A nanobody against the dUTP diphosphatase of Corynebacterium covers a surface built largely of strands, where exposed isoleucines lie among polar side chains, flanked by loops. All the structures and binding outcomes described here are computed predictions, not experimental measurements.

Target sequence: MQANLPTNYAHARRQGDAGLDLRAAGDTPHHIPAGAIRIIPTEITGEMLNLDPQHVALVCPRSGLAARGITVANSPGIIDAGYTGIIQVIIKNQGYSSFRVTPGDRIAQLLIMPHLGAQYFGDGTGERGTQSLGSSGLE

Starting nanobody: QVQLQESGGGLVQAGGSLRLSCAASGSISSFIALGWYRQAPGKQRELVAVIYDDDADYADSVKGRFTISRDNAKNTVYLQMDSLRPEDTAVYYCNALQLDRSYYGYWGQGTQVTVSS

Backbone model:
């Protein structure tokens, strides 16, 4: 099974690369002050990924940005099968200067991995977006 | 778990105003970001406005005309849209990003805004 990616995404990957670069969507730059968290939409949706239940997508930092203090705050960000919406990246600027994201910039990368969740924990019976462990967030 | 329901869309003449509401089925005080996206026919869904705890960001095309706000007591986020233009015509979607095990947001079903010239 293959993702239905935007034009030229597959051509941008080099042979042997595990990750897919995630690019900032839209036409509006994002300014990320030092120490701030910002949510940056990407050009990729869960619908485009079309994950089967045996695979998970992980949103990971790019090494060049991480070296500059720009990371994915919840790395790895877990995208479960069945999520169809825009993949959004939670960027944390751990540096001392503001950082600018321009549309089209590669702000993270996406890895696809097999997982053993159902084998070890059983099939989930909850609906996507319903209570599982902490319905009020931090609890 | 959290359901989002938009309302307030409709037909309005250019220059007019609308206020969109997004009611959440649970507390919105735990979300790290609440926002509005829109999708015009044949176009990709785009960010319009997002509100964080202590600030907000807007798409350049709507700055000065749209205002995002939240009412945690009513578990509702609003988009006040003034000086509407035909190019604002789109389906508007509410989005909420919660701290949770999985990384993704909740989305509403959308409300149609049509601006006639």
């Amino acid at each position: 099974m293959q993702a239905n990616l935007p034009t030229n995404y597959a051509h941008a990957r080099r042979q042997g690369d595990a990750g897919l670069d995630l690019r900032a969507a839209g036409d509006t730059p994002h300014h990320i002050p030092a120490g701030a968290i910002r949510i940056i939409p990407t050009e990729i949706t869960g619908e485009m990924l079309n994950l089967d239940p045996q695979h998970v997508a992980l949103v990971c930092p790019r090494s060049g940005l991480a070296a500059r203090g720009i990371t994915v705050a919840n790395s790895p960000g877990i995208i479960d099968a069945g999520y169809t919406g825009i993949i959004q990246v939670i960027i944390k600027n751990q540096g001392y200067s503001s950082f600018r994201v321009t549309p089209g910039d590669r702000i993270a990368q996406l890895l696809i991995m097999p997982h053993l969740g159902a084998q070890y924990f059983g099939d989930g019976t909850g609906e996507r977006g319903t209570q599982s462990l902490g319905s009020s967030g931090l609890e | 778990q959290v359901q989002l329901q938009e309302s307030g869309g409709g037909l309005v003449q250019a220059g007019g105003s609308l206020r969109l509401s997004c009611a959440a089925s649970g507390s919105i005080s735990s979300f790290i970001a609440l926002g509005w996206y829109r999708q015009a026919p044949g176009k990709q869904r785009e960010l319009v406005a997002v509100i964080y705890d202590d600030d907000a960001d807007y798409a350049d095309s709507v700055k000065g005309r749209f205002t995002i706000s939240r009412d945690n007591a009513k578990n509702t986020v609003y988009l006040q849209m003034d000086s509407l233009r035909p190019e604002d015509t789109a389906v508007y979607y509410c989005n909420a990003l919660q701290l949770d095990r999985s990384y993704y947001g909740y989305w509403g079903q959308g409300t149609q805004v049509t601006v006639s010239s």

Residues are numbered sequentially along each chain, without an antibody numbering scheme. At the outset, the binder's CDR2 meets target R38 and I39, its CDR3 lies along target G77 to D80 and Q88 to I90, and its framework covers target P41 and I86. Each candidate is compared with the parent sequence, the best design up to that point.

## Candidate 1: Y52R

Y52R, in CDR2, is expected to hurt binding. The tyrosine packs against target R38 and hydrogen-bonds to the backbone of I39, whereas the arginine variant cannot be placed reliably. Repulsion from R38 may contribute. The parent stays.

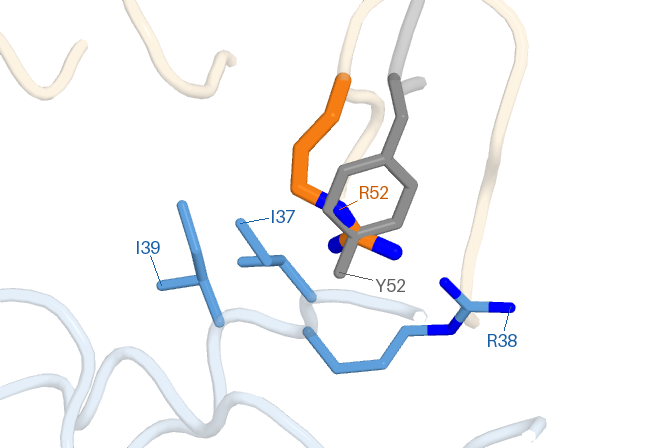
Y52R beside target I37, R38 and I39, with the old side chain gray, the new one orange and target residues blue. Dashes in these pictures mark polar contacts in a single prediction; the text counts only contacts that most of the models share.

## Candidate 2: S102G

The CDR3 swap S102G is also expected to hurt and is dropped. Serine hydrogen-bonds to target D80. Glycine has no hydroxyl and may loosen the loop, which could explain why no dependable binding arrangement emerges.

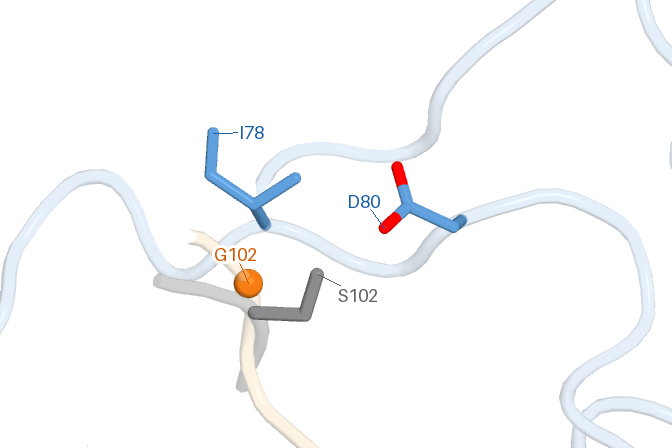
S102G near target I78 and D80.

## Candidate 3: Y103D

With Y103D, binding is expected to suffer. This CDR3 tyrosine nestles against target V59, G77 to I79 and Q88 to I90, and hydrogen-bonds to the I78 and Q88 backbones. A charge probably suits that largely nonpolar patch poorly. The variant's placement is uncertain, and tyrosine stays.

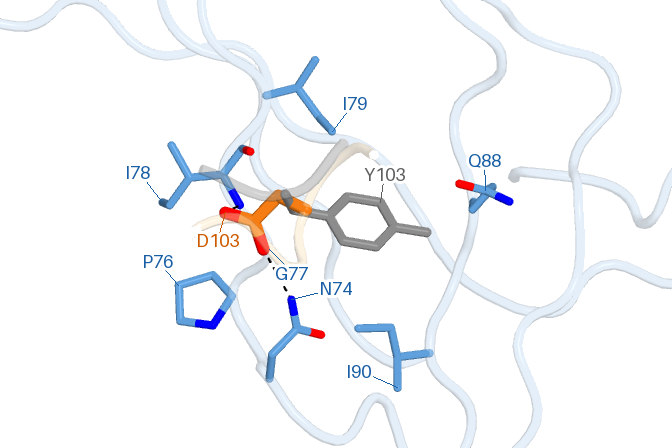
Y103D among target G77, I78, I79, Q88 and I90.

## Candidate 4: G105D

G105D is expected to hurt. The CDR3 glycine only grazes target Y83 and Q88, and the aspartate version has no clear docking position. This spot may need glycine's small size or backbone freedom. The swap is discarded.

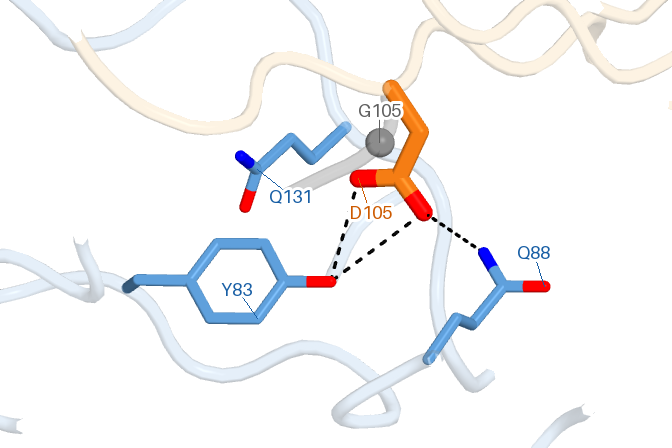
G105D near target Y83, Q88 and Q131.

## Candidate 5: Y52F+Y104E

Together, Y52F+Y104E are expected to hurt, so neither is kept. One removes the hydroxyl from the ring beside target R38 and I39; the other replaces a CDR3 ring resting on target Y83 with an acid. The modelled complex is unreliable, and either swap could be responsible.

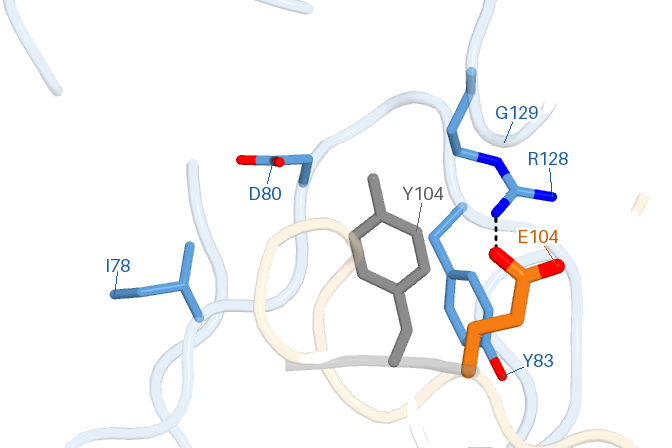
Y104E with target D80, Y83 and R128.

## Candidate 6: Y58W

Y58W is expected to make little difference. Neither ring at this CDR2 position holds a lasting contact with the target. Elsewhere, binder D57 gains packing on target R38, while binder Q98 and Y104 lose contacts with target S135 and Y83. The parent is retained.

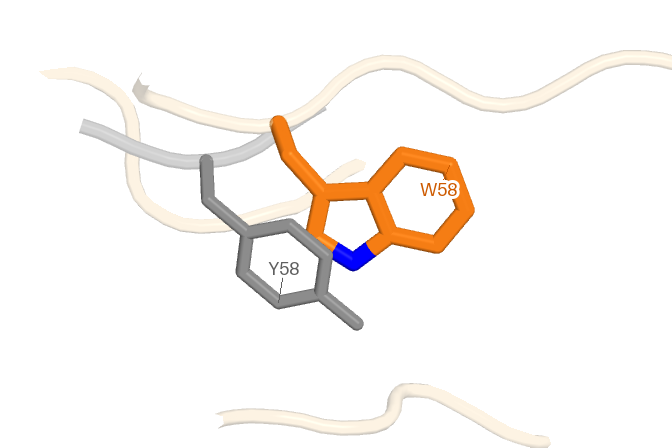
Y58W, with no target residue near enough to draw.

## Candidate 7: D100R+Y103N

The CDR3 pair D100R+Y103N is expected to help and becomes the parent sequence. D100 has no stable target contact, and arginine merely brushes target S136 and G137. N103 gives up much of the tyrosine's packing, but keeps G77 and the backbone pairing with I78, and adds a hydrogen bond to target N74. A neutral amide may fit where aspartate's charge does not, though the credit cannot be divided between the swaps.

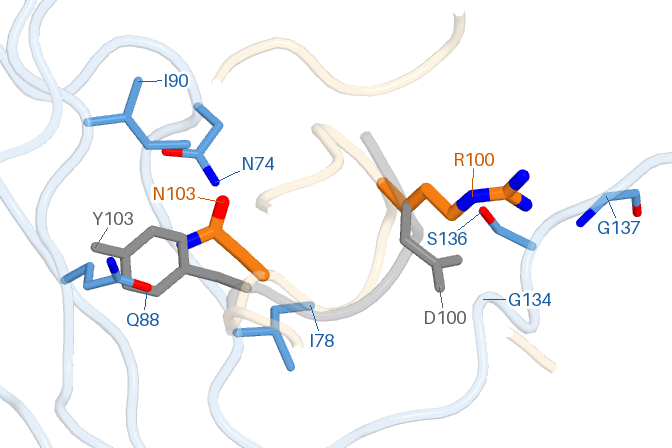
D100R+Y103N with target N74, I78, S136 and G137.

## Candidate 8: G105A

G105A is expected to hurt badly and is rejected. Glycine lightly touches target Y83, Q88 and Q131, and adding just a methyl group leaves the binder without a trustworthy placement. Charge alone therefore seems unlikely to explain the aspartate result.

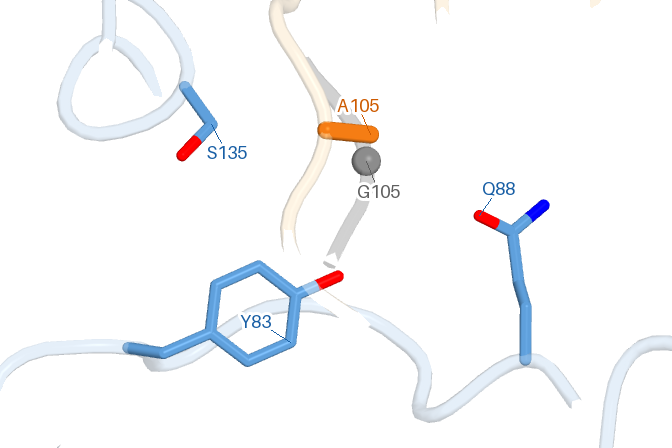
G105A near target Y83, Q88 and S135.

## Candidate 9: Y52D+Y104I

Y52D+Y104I is expected to hurt severely. The swaps remove two binder rings, one against target R38 and I39, the other against I79, Y83 and S132. An acid might seem a natural partner for R38, yet no convincing complex results. Blame cannot be assigned, and both tyrosines remain.

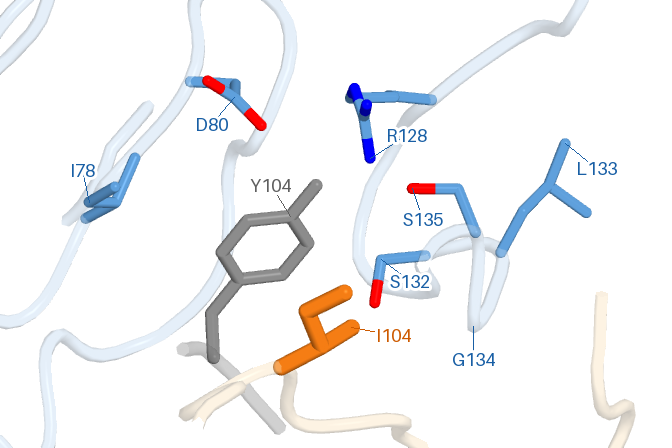
Y104I, laid onto the earlier design's pose, near target I78, D80 and S132.

## Candidate 10: Y52F+A59V

Predictions have Y52F+A59V hurting heavily, and the pair is dropped. Phenylalanine keeps the ring but cannot offer a side-chain hydrogen bond to target I39, while valine enlarges a CDR2 residue that just reaches target T28. The binder's position becomes uncertain. The hydroxyl may matter, but Y52F is never tested alone.

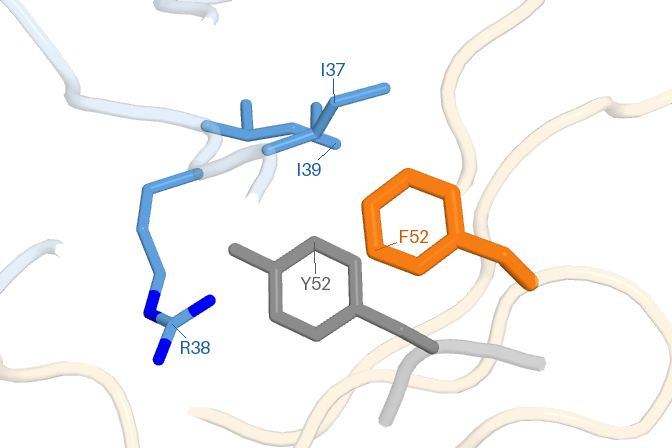
Y52F beside target I37, R38 and I39.

## Candidate 11: A33G

A33G, in CDR1, is expected to help greatly and is carried forward. Alanine packs on target I39, which glycine hardly touches. Instead, neighbouring binder I32 settles on I39, and the backbone of binder D60 hydrogen-bonds to target T28, although D57 loses its packing on target R38. Removing the methyl plausibly lets a larger hydrophobic side chain make the contact.

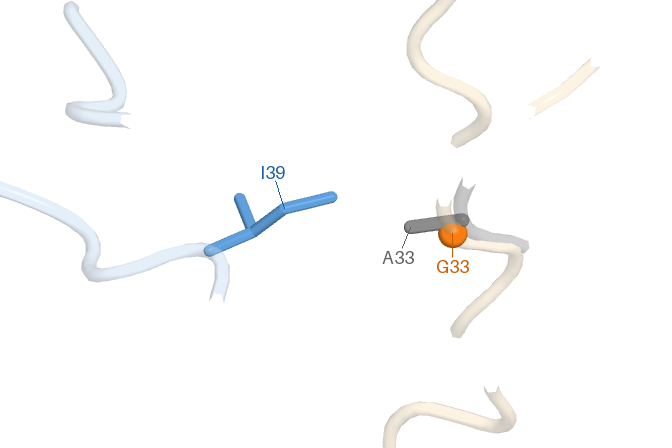
A33G beside target I39.

## Candidate 12: D55E+G105S

D55E+G105S is expected to hurt and is not adopted. In CDR2, glutamate preserves the salt bridge to target R38 and adds packing. Serine touches target Y83 and hydrogen-bonds to Q88, but binder N103 and W107 lose their hydrogen bonds to those same residues. New contacts can come at the cost of existing ones, though neither swap is isolated here.

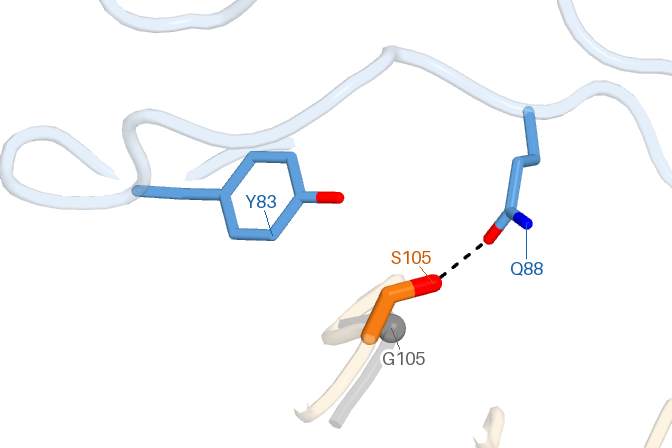
G105S between target Y83 and Q88.

## Candidate 13: Y104S

Y104S is expected to leave binding about the same, so the parent stands. Serine still touches target Y83 but loses the tyrosine's hydrogen bond to D80 and packing on D80 and R128. Binder S102 and N103 gain contacts with target I78, perhaps compensating. The ring appears dispensable in this parent.

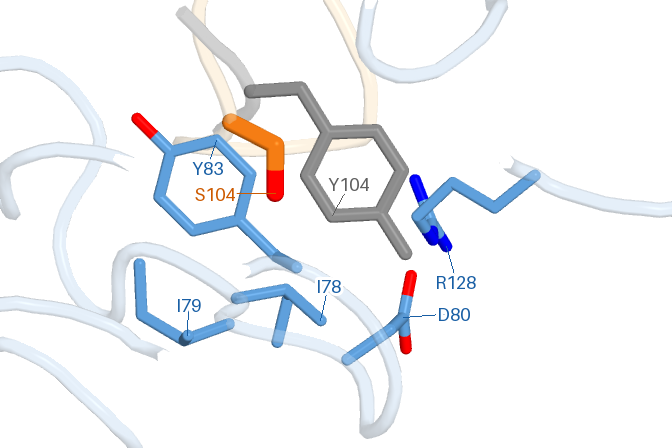
Y104S with target I78, D80, Y83 and R128.

## Candidate 14: G105A

On the current parent, G105A is again expected to hurt greatly. Alanine packs on target Y83, but the binder shifts. Despite some new contacts, binder I32, Y37 and L47 lose their packing on target I90, I86 and P41, respectively. A side chain here seems to unseat the wider interface, and glycine stays.

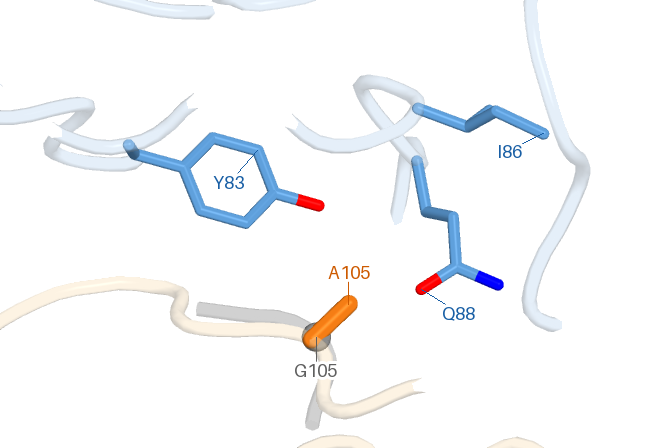
G105A near target Y83, I86 and Q88.

## Candidate 15: Y52K+N103L

Y52K+N103L is expected to hurt substantially, and both swaps are discarded. Lysine puts a positive charge beside target R38. Leucine replaces an asparagine that packs on target G77 and I79 and hydrogen-bonds to the I78 and Q88 backbones. With no reliable model of the complex, the two effects cannot be separated.

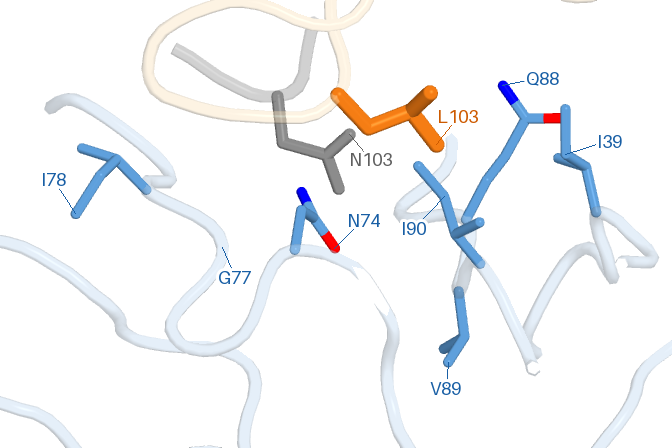
N103L among target N74, G77, I78, Q88 and I90.

## Candidate 16: L99P

L99P, in CDR3, is expected to hurt. Leucine packs on target N74 and I90, while proline keeps no consistent contact. The binder moves, and its I32 comes away from target I39 and I90. Proline's short reach and rigid backbone may both contribute, and leucine is kept.

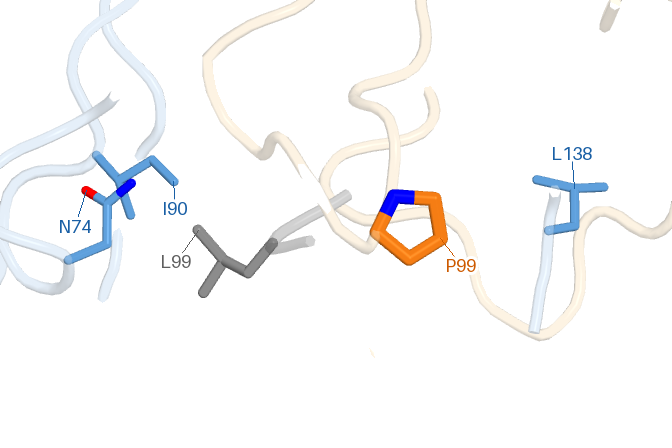
L99P near target N74, I90 and L138.

## Candidate 17: L97H

The CDR3 swap L97H is expected to help and joins the parent sequence. Histidine retains leucine's packing on target I39 and Q88, loses I90, and adds a hydrogen bond to Q88. The binder repositions, gaining backbone hydrogen bonds to target D27 and T28 while its W107 loses one to Y83. The benefit may come from this rearrangement as much as from the histidine's own bond.

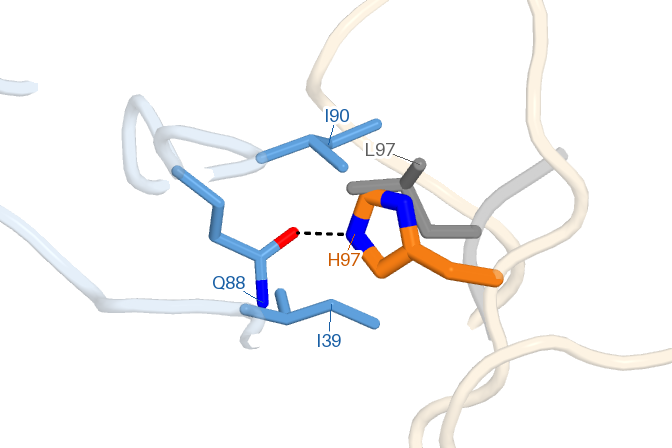
L97H with target I39, Q88 and I90.

## Candidate 18: D57Y+H97V

D57Y+H97V is expected to help, and both swaps are kept. In CDR2, tyrosine gives up the aspartate's salt bridge to target R38 and hydrogen bond to the H31 backbone. It still packs on H30, and now also packs on T28 and bonds to its backbone. Valine trades histidine's Q88 contacts for I90 while keeping I39, a sensible match for two isoleucines. The binder shifts again, and neither swap can claim the gain alone.

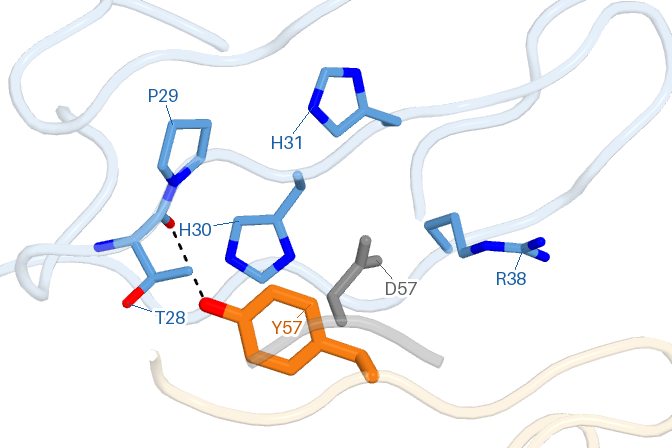
D57Y with target T28, H30, H31 and R38.

## What the target wants

The best design overall carries A33G, D57Y, L97V, D100R and Y103N. It is predicted to bind far better than the starting nanobody, with a confidently modelled interface.

Final sequence: QVQLQESGGGLVQAGGSLRLSCAASGSISSFIGLGWYRQAPGKQRELVAVIYDDDAYYADSVKGRFTISRDNAKNTVYLQMDSLRPEDTAVYYCNAVQLRRSNYGYWGQGTQVTVSS

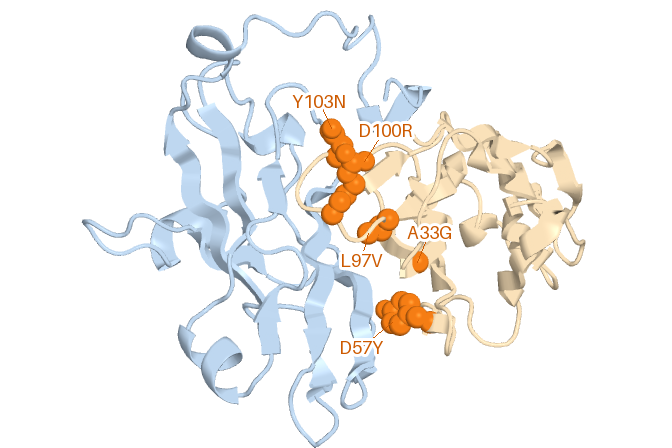
The final complex, with the target pale blue, the binder pale orange and side chains that differ from the start as orange spheres.

The predictions favor nonpolar cover for target I39 and I90, supplied by binder I32, V97 and L99, with glycine at 33 apparently making room. Target R38 is met by the ring of binder Y52 and a nearby acid, now D54, while Y57 covers target T28 and H30. In the framework, Y37, R45, L47 and W107 cover target P41 and I86, and binder Y37 and N95 hydrogen-bond to target Q88.

CDR3 supplies backbone pairing with target I78, but its roles move. In the final model, binder R101 makes that pairing, and Y104 takes over much of the patch first held by Y103, so its earlier tolerance of serine may no longer hold.

The predictions favor keeping tyrosine at binder position 52 and glycine at 105, since every candidate that changes either fares worse, though several carry a second swap. They also argue against proline at 99, glycine at 102 and aspartate at 103, and against any added contact that displaces the packing around it.